# Mutating an antibody against a Bradyrhizobium DUF2188 protein

The target is a DUF2188 domain-containing protein from Bradyrhizobium sediminis, and the sequence used here may be just one domain of it.

Target sequence: MSIRRDTWYVAFRHPNGLPEAYARASRTFATELEAKQFAAERLVDGCDDVTAGTLNPHQPKRIIGSSQLPRWLGIDK

Starting antibody Fv: VH: EVQLVESGGGLVKPGGSLKLSCAASGFTFEIFYMSWVRQTPEKRLEWVAMIKPVEGTTYYPDSVKGRFTISRDNAKNTLYLQMSSLRSEDTAMYYCARVDLGGAFAYWGQGTLVTVSS VL: DIQMTQSPASQSASLGESVTITCLASQTISKFLAWYQQKPGKSPQLLIYAASNLADGVPSRFSGSGSGTKFSFKISSLQAEDFVSYYCQQSYSYPYTFGGGTKLEIK

Computed backbone of the complex, before any changes:
């Protein structure tokens, strides 16, 4: 039995011109909803290269690139 | 389609109170920051409140802090603005807005008019 | 608070011309600037976010540029429907603040 509860990740880069602007960072979540909430918050903060996806053992596997993120969040397009 | 519909505006005397509502549809409400923005009779735009989707952290400019309270009910897809100690300078069209894209207001409702007059 | 100084307050132009509107921030706002269009009797509509990115569905004749404290918004090849009001807004720090607006009028 897995001891990990997190099956989603969101990865991002802080925006240029702010402290930590050059570091890629990530955070993990137990649910898709939590991942969506965090990703949307990163868009408000102006983060770059926001991506998301699943972690083992979640099935089906999903990878949401930055170009697909708006559609995944339910933003028009 | 994204829709935001404000209601609850009206005429109120100085010192009075009023509660605005914003019904949201067409998107997953509980993942987005939501905001109230007002437009004065002189056509100036002023941000008046913002609320996070989770934990309920709220933000206000000094002009309304302590008098206005933003809140949300994620189960009802509804945003609220409780206004108290109203002043004539609070007279404006009040818009509900969804916040995304670098803190820009990507979607706005049609607005609800609040008039504070003796 | 960050003051946004938008100029000009009004501008006349003819169909097919280009116009530029400027916003100056009282301190750096990096690229956290948006531009809005507002037609009479309607709510504002987002045109540009993060200084230079067109919002979805916005015609390419609209553009934005700048970073730091000085920002420009340009409309090329003016159409009849463009003769309305425009606002900038910063989102670098709370409170979020708007420019005073620019009314674009047809000659």
């Amino acid at each position: 039995m897995s001891i990990r509860r997190d099956t989603w990740y969101v990865a991002f880069r802080h925006p240029n011109g702010l402290p930590e602007a050059y570091a890629r960072a990530s955070r993990t979540f137990a649910t898709e909803l939590e991942a969506k909430q965090f990703a949307a918050e990163r868009l408000v903060d102006g983060c770059d290269d926001v991506t998301a996806g699943t972690l083992n053992p979640h099935q089906p596997k999903r990878i949401i690139g930055s170009s697909q993120l708006p559609r995944w969040l339910g933003i028009d397009k | 389609e994204v829709q935001l519909v404000e209601s609850g505006g009206g005429l109120v005397k100085p010192g009075g109170s009023l509660k605005l509502s914003c019904a949201a549809s067409g998107f997953t409400f509980e993942i987005f920051y939501m905001s109230w923005v007002r437009q004065t009779p002189e056509k100036r735009l002023e941000w008046v409140a913002m609320i996070k989707p989770v934990e309920g952290t709220t933000y206000y400019p000094d002009s309304v802090k302590g008098r206005f309270t933003i809140s949300r009910d994620n189960a009802k897809n509804t945003l609220y603005l409780q206004m108290s100690s109203l002043r004539s300078e609070d007279t404006a069209m009040y818009y509900c807005a969804r916040v995304d894209l670098g803190g820009a207001f990507a979607y706005w409702g049609q607005g609800t008019l609040v008039t504070v007059s003796s | 608070d960050i003051q946004m100084t938008q100029s000009p307050a009004s501008q006349s132009a003819s169909l097919g011309e280009s116009v530029t509107i400027t916003c100056l921030a009282s301190q750096t706002i990096s690229k956290f600037l948006a531009w809005y269009q507002q037609k009479p009797g309607k709510s504002p509509q987002l045109l540009i976010y993060a200084a230079s990115n067109l919002a979805d569905g916005v015609p390419s004749r609209f553009s934005g540029s700048g970073s730091g404290t000085k920002f420009s918004f340009k409309i090329s090849s003016l159409q009849a429907e463009d003769f309305v009001s425009y606002y900038c807004q910063q989102s670098y720090s709370y409170p979020y603040t708007f420019g005073g607006g620019t009314k674009l009028e047809i000659k």

The site spans a helical stretch from target L33 to D45, the loop after it, and a later segment around L73 and I75. Antibody residues are labelled heavy or light and numbered sequentially along each chain. Each variant is compared with the parent, meaning the best design so far. All structures and binding effects here are computed predictions, not experimental results.

## Heavy Y33H

Q: Does heavy Y33H reduce binding to the target?

A: No, predicted binding increases, and this variant becomes the parent. In CDR-H1, histidine keeps tyrosine's packing against target E41 and V44 but drops its hydrogen bond to E41. Elsewhere, heavy L101 gains contact with target L43, while heavy F32 leaves target A40. The smaller ring may let the loops settle differently, though the contacts offer no clear explanation.

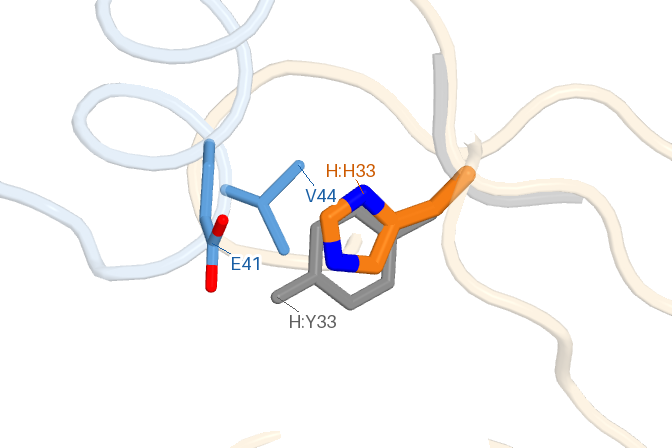
Heavy Y33H beside target E41 and V44, with the old side chain gray, the new one orange and target residues blue. Each close-up shows one of several predicted models, with close polar atoms joined by dashes; the text follows the consensus of the predictions, so the two can differ.

## Heavy V99I

Q: Is heavy V99I tolerated without loss of affinity?

A: Yes, predicted affinity is about the same, so the parent stays. Both of these branched, hydrophobic side chains rest against target V44 from CDR-H3, and the extra carbon finds no new partner. Light F32 loses its contact with target P15.

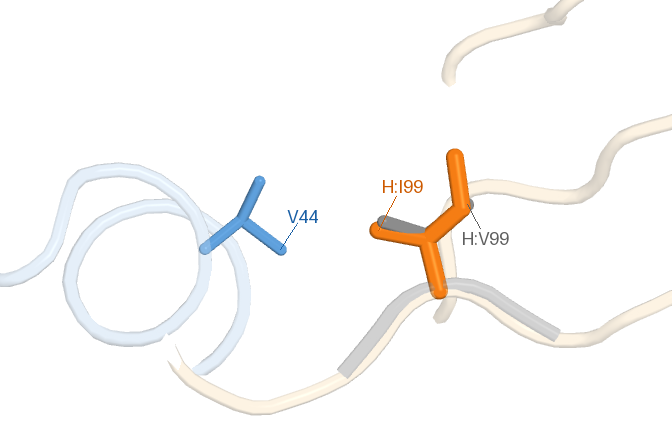
Heavy V99I with target V44.

## Heavy D100G

Q: Gain, loss or no change from heavy D100G?

A: No real change is predicted, and the parent is kept. This CDR-H3 aspartate only grazes target L43, V44 and I75, and glycine still brushes the first two. The acidic side chain seems to contribute little.

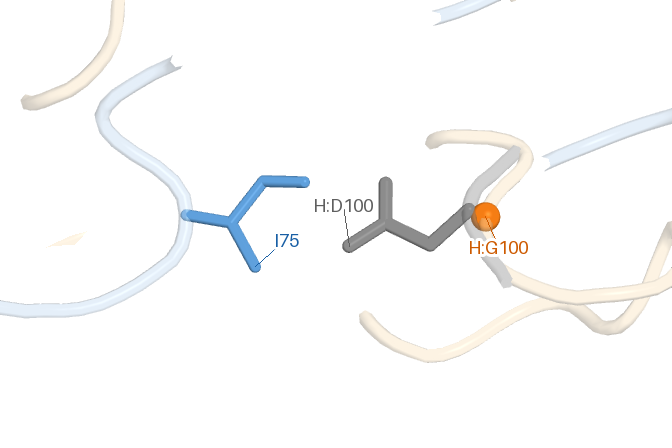
Heavy D100G with target I75.

## Heavy I31K

Q: Does heavy I31K reduce binding to the target?

A: Yes, predicted binding falls sharply, and the variant is dropped. In CDR-H1, isoleucine nestles against target K36, Q37 and L73. With lysine, the complex cannot be modelled reliably. A likely reason is that a positive charge replaces a hydrophobic contact right beside target K36.

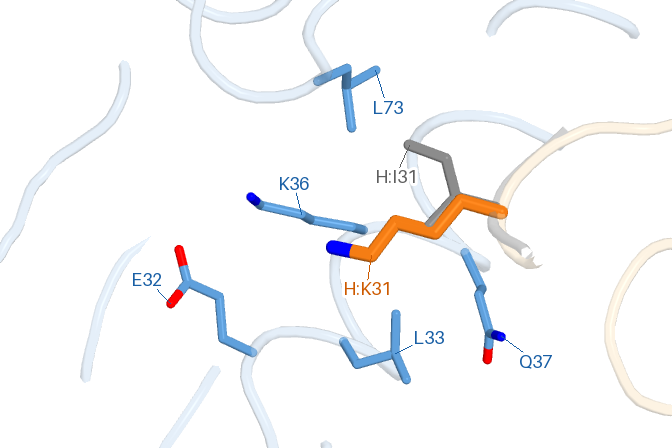
Heavy I31K laid onto the parent's pose, with target L33, K36, Q37 and L73.

## Heavy G102Y

Q: Is heavy G102Y tolerated without loss of affinity?

A: Yes, and predicted affinity even improves, making this the new parent. The backbone hydrogen bond from this CDR-H3 position to target L43 survives, and tyrosine adds packing against target G46, while light F32 loses target P15. The new contact might help, or replacing a flexible glycine might steady the loop.

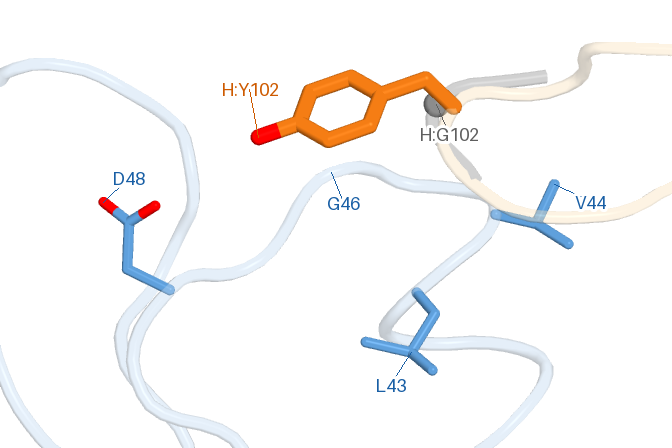
Heavy G102Y with target L43, V44, G46 and D48.

## Heavy Y102N

Q: Gain, loss or no change from heavy Y102N?

A: Essentially no change is predicted, so tyrosine stays. Asparagine keeps the backbone bond to target L43 but gives up the packing on G46. That makes loop steadying a more plausible explanation for tyrosine's advantage over glycine.

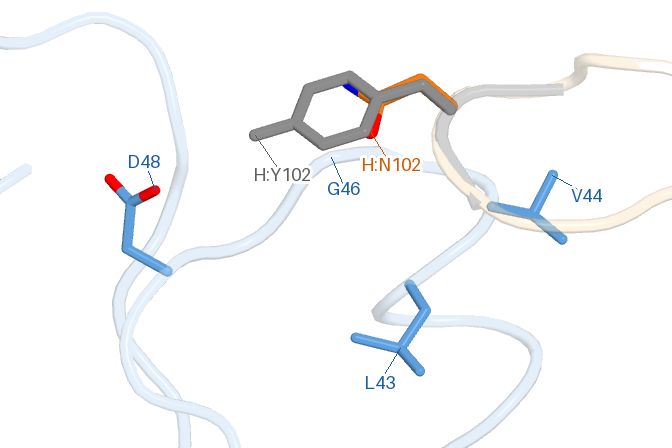
Heavy Y102N with target L43, V44, G46 and D48.

## Heavy R98Y

Q: Does heavy R98Y reduce binding to the target?

A: Yes, the predicted loss is large, and the parent stands. Arginine has only glancing contact with target G74 and I75, yet the tyrosine variant has no dependable binding pose. The contacts do not account for this. An arginine at the base of CDR-H3 often supports the loop's shape, which may be its role here.

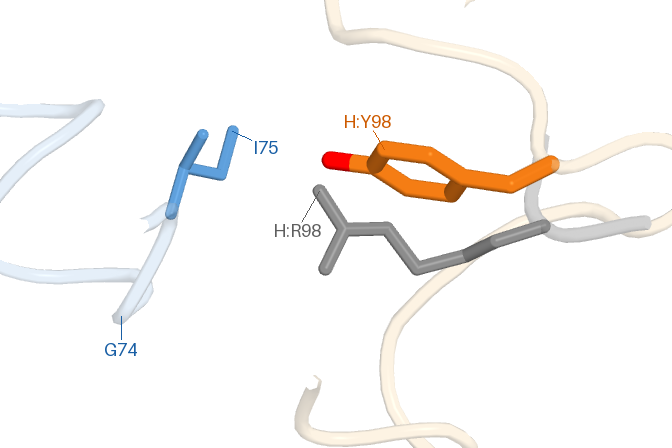
Heavy R98Y with target G74 and I75.

## Heavy Y102F

Q: Is heavy Y102F tolerated without loss of affinity?

A: Yes, modelled affinity holds, and the parent is unchanged. Phenylalanine preserves both the backbone bond to target L43 and the packing on G46, so tyrosine's hydroxyl appears dispensable.

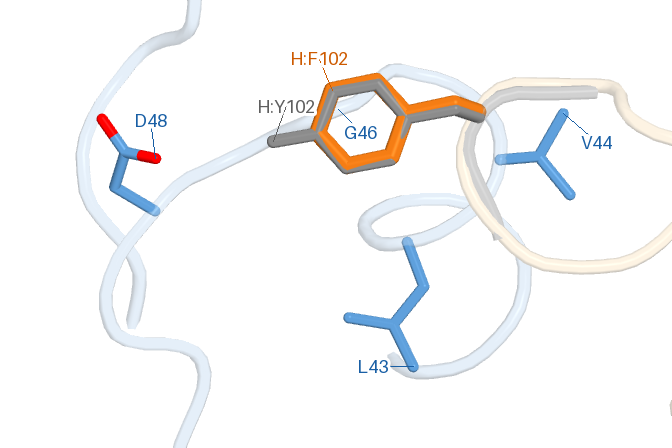
Heavy Y102F with target L43, V44, G46 and D48.

## Heavy F32L/Y102F

Q: Gain, loss or no change from heavy F32L/Y102F?

A: No appreciable change is predicted, and neither mutation is kept. In CDR-H1, leucine takes over phenylalanine's contact with target I75, suggesting that a hydrophobic side chain suffices without a ring. Heavy F102 again meets target L43 and G46, and light D56 picks up contact with target K77.

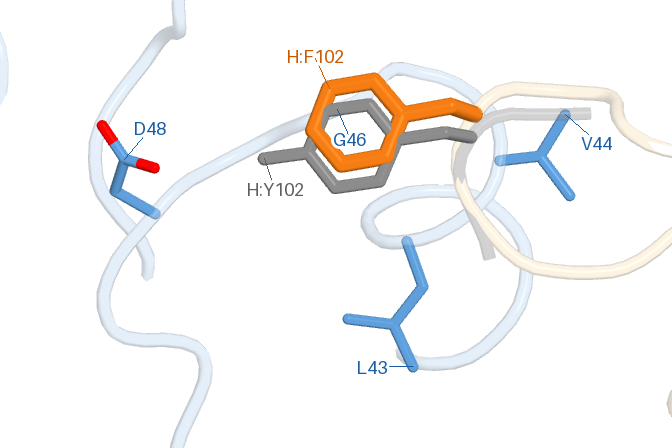
Heavy Y102F in the double variant, with target L43, V44, G46 and D48.

## Heavy R98G/light D56Y

Q: Does heavy R98G/light D56Y reduce binding to the target?

A: Yes, predicted binding is much weaker, and both mutations are discarded. In the parent, heavy R98 skims target G74 and I75, and light D56 in CDR-L2 skims target D76 and K77. The variant's pose is too uncertain to interpret. Losing arginine is a plausible cause, given heavy R98Y, but the two mutations cannot be separated.

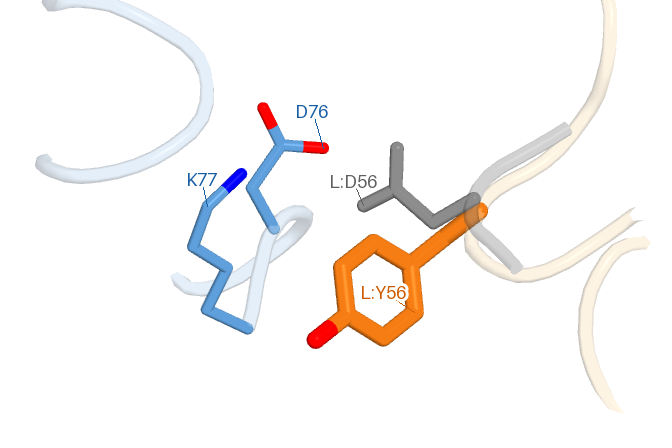
Light D56Y laid onto the parent's pose, with target D76 and K77.

## Heavy D100E

Q: Is heavy D100E tolerated without loss of affinity?

A: Yes, expected affinity is roughly unchanged, so aspartate remains. The longer glutamate packs against target I75, which aspartate only brushes. As with glycine, the choice of side chain seems to matter little.

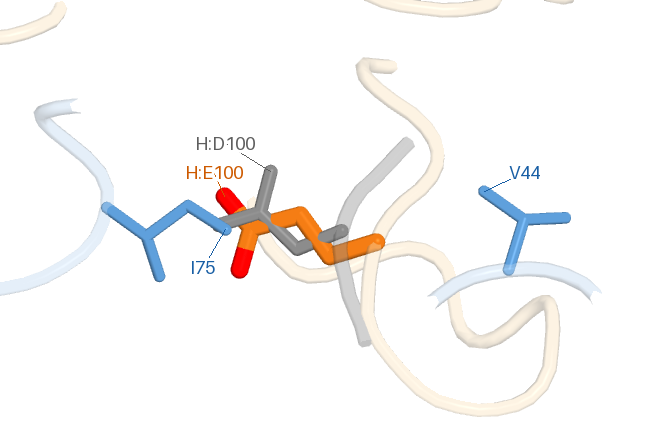
Heavy D100E with target V44 and I75.

## Heavy V99I/L101Y

Q: Gain, loss or no change from heavy V99I/L101Y?

A: A predicted gain, and both mutations enter the parent. Heavy I99 stays against target V44. Where heavy L101 packs on target L43, the larger tyrosine spans both L43 and I75. Heavy D100 and Y102 also gain backbone hydrogen bonds to target V44, suggesting a snugger CDR-H3. Heavy V99I alone is neutral in an earlier parent, but L101Y is not tested alone, so the credit goes to the pair.

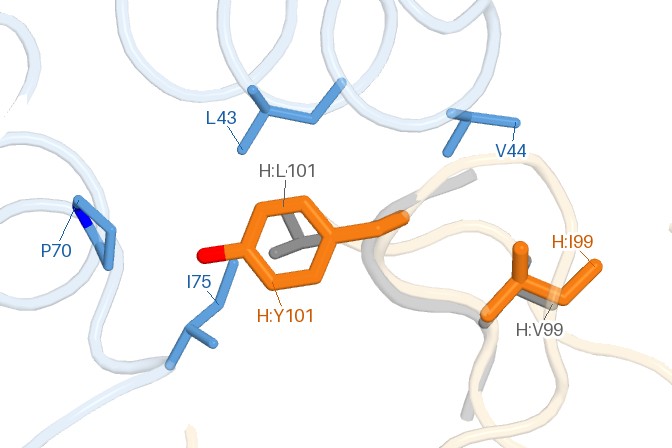
Heavy V99I/L101Y with target L43, V44, P70 and I75.

## Heavy I31P

Q: Does heavy I31P reduce binding to the target?

A: Yes, predicted binding drops steeply, and isoleucine stays. Its packing against target K36, Q37 and L73 gives way to a complex with no trustworthy pose. Proline has less reach and may distort CDR-H1. Like lysine, it probably cannot reproduce isoleucine's hydrophobic fit.

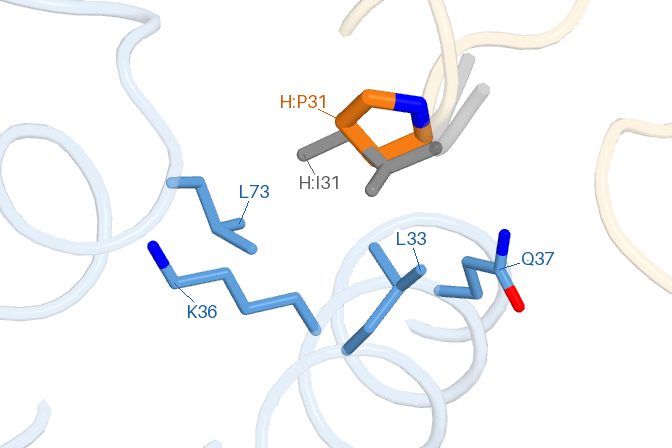
Heavy I31P with target L33, K36, Q37 and L73.

## Heavy I99V/Y102R

Q: Is heavy I99V/Y102R tolerated without loss of affinity?

A: No, predicted affinity is lost, and the parent is retained. Valine still touches target V44. Arginine keeps the backbone bond to target L43 and the G46 contact, and adds a salt bridge to target D48. However, heavy positions 100, 102 and 103 all lose their backbone bonds to V44. The salt bridge apparently cannot compensate, and either mutation could be responsible.

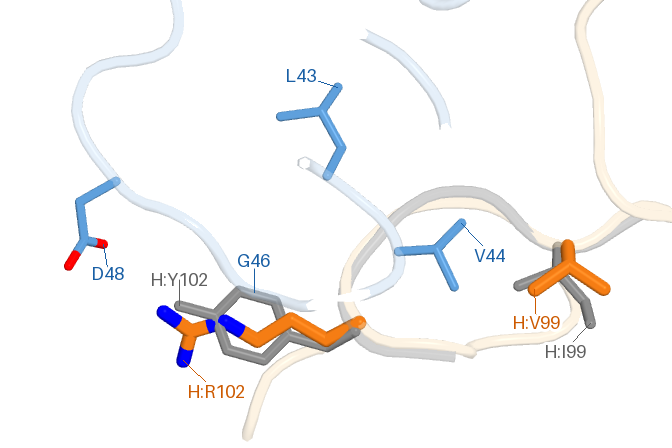
Heavy I99V/Y102R with target L43, V44, G46 and D48.

## Heavy T28N/G103M

Q: Gain, loss or no change from heavy T28N/G103M?

A: Little or no change is predicted, so neither is carried forward. Heavy position 28 in CDR-H1 makes no lasting target contact with either residue. In CDR-H3, methionine keeps glycine's backbone bond to target V44 and also packs against it, while heavy D100 gains contact with target I75. The extra packing brings no evident benefit.

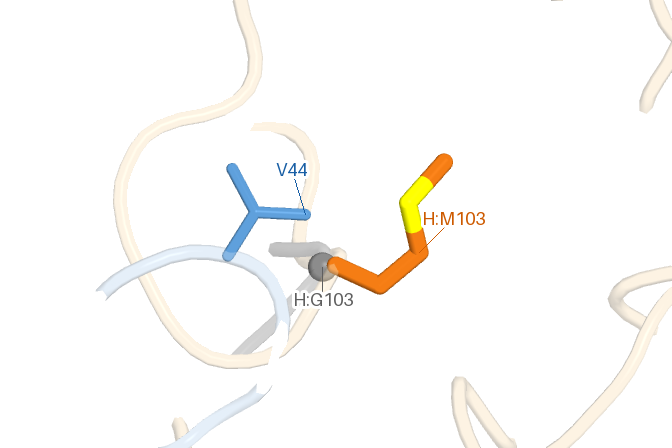
Heavy G103M with target V44.

## Heavy Y102S

Q: Does heavy Y102S reduce binding to the target?

A: No, predicted binding holds, and the parent stays. Serine loses the packing on target G46 but keeps the backbone bonds to L43 and V44. Heavy D100 trades its bond to target V44 for contact with I75, and light F32 regains target P15. Again, the backbone at heavy 102 seems to matter more than a ring.

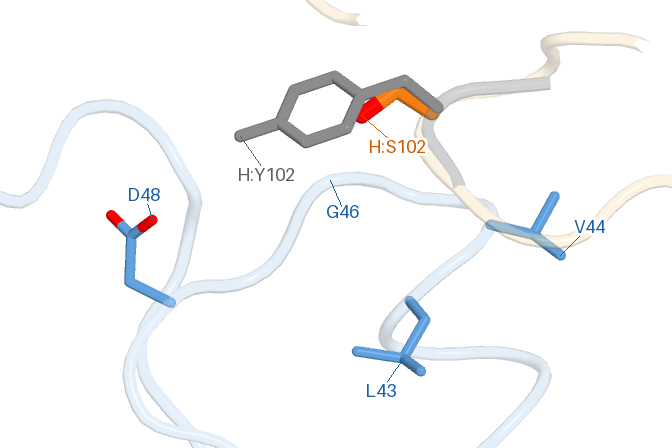
Heavy Y102S with target L43, V44, G46 and D48.

## The resulting design

The best design carries heavy Y33H/V99I/L101Y/G102Y and the original light chain. It is predicted to bind far better than the start, with a confidently modelled interface.

Final sequence: VH: EVQLVESGGGLVKPGGSLKLSCAASGFTFEIFHMSWVRQTPEKRLEWVAMIKPVEGTTYYPDSVKGRFTISRDNAKNTLYLQMSSLRSEDTAMYYCARIDYYGAFAYWGQGTLVTVSS VL: DIQMTQSPASQSASLGESVTITCLASQTISKFLAWYQQKPGKSPQLLIYAASNLADGVPSRFSGSGSGTKFSFKISSLQAEDFVSYYCQQSYSYPYTFGGGTKLEIK

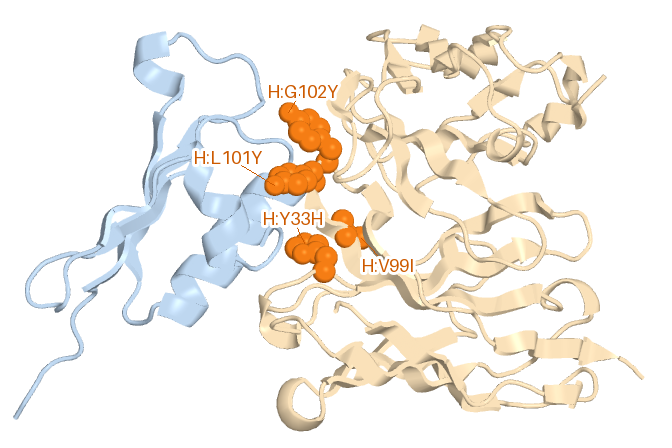
The final complex, with the target pale blue, the antibody pale orange and the side chains that differ from the start as orange spheres.

## What this target wants

The predictions favor a CDR-H3 whose backbone, at heavy 100, 102 and 103, hydrogen-bonds to the helix end at target L43 and V44. Around it they favor hydrophobic packing, with heavy I99 on target V44 and heavy Y101 across L43 and I75. At heavy 102, tyrosine is preferred to glycine, and phenylalanine, asparagine or serine do about as well as tyrosine. Heavy 100 also tolerates different side chains.

In CDR-H1, the models favor isoleucine at heavy 31 against target K36, Q37 and L73, a hydrophobic residue at heavy 32 against I75, and histidine over tyrosine at heavy 33. Heavy K52's salt bridge to target E41 and light F32's packing on D45 and G46 persist, though neither is tested by mutation.

The predictions argue against lysine or proline at heavy 31, against replacing heavy R98, and against gaining a salt bridge to target D48 at the cost of the backbone bonds to V44.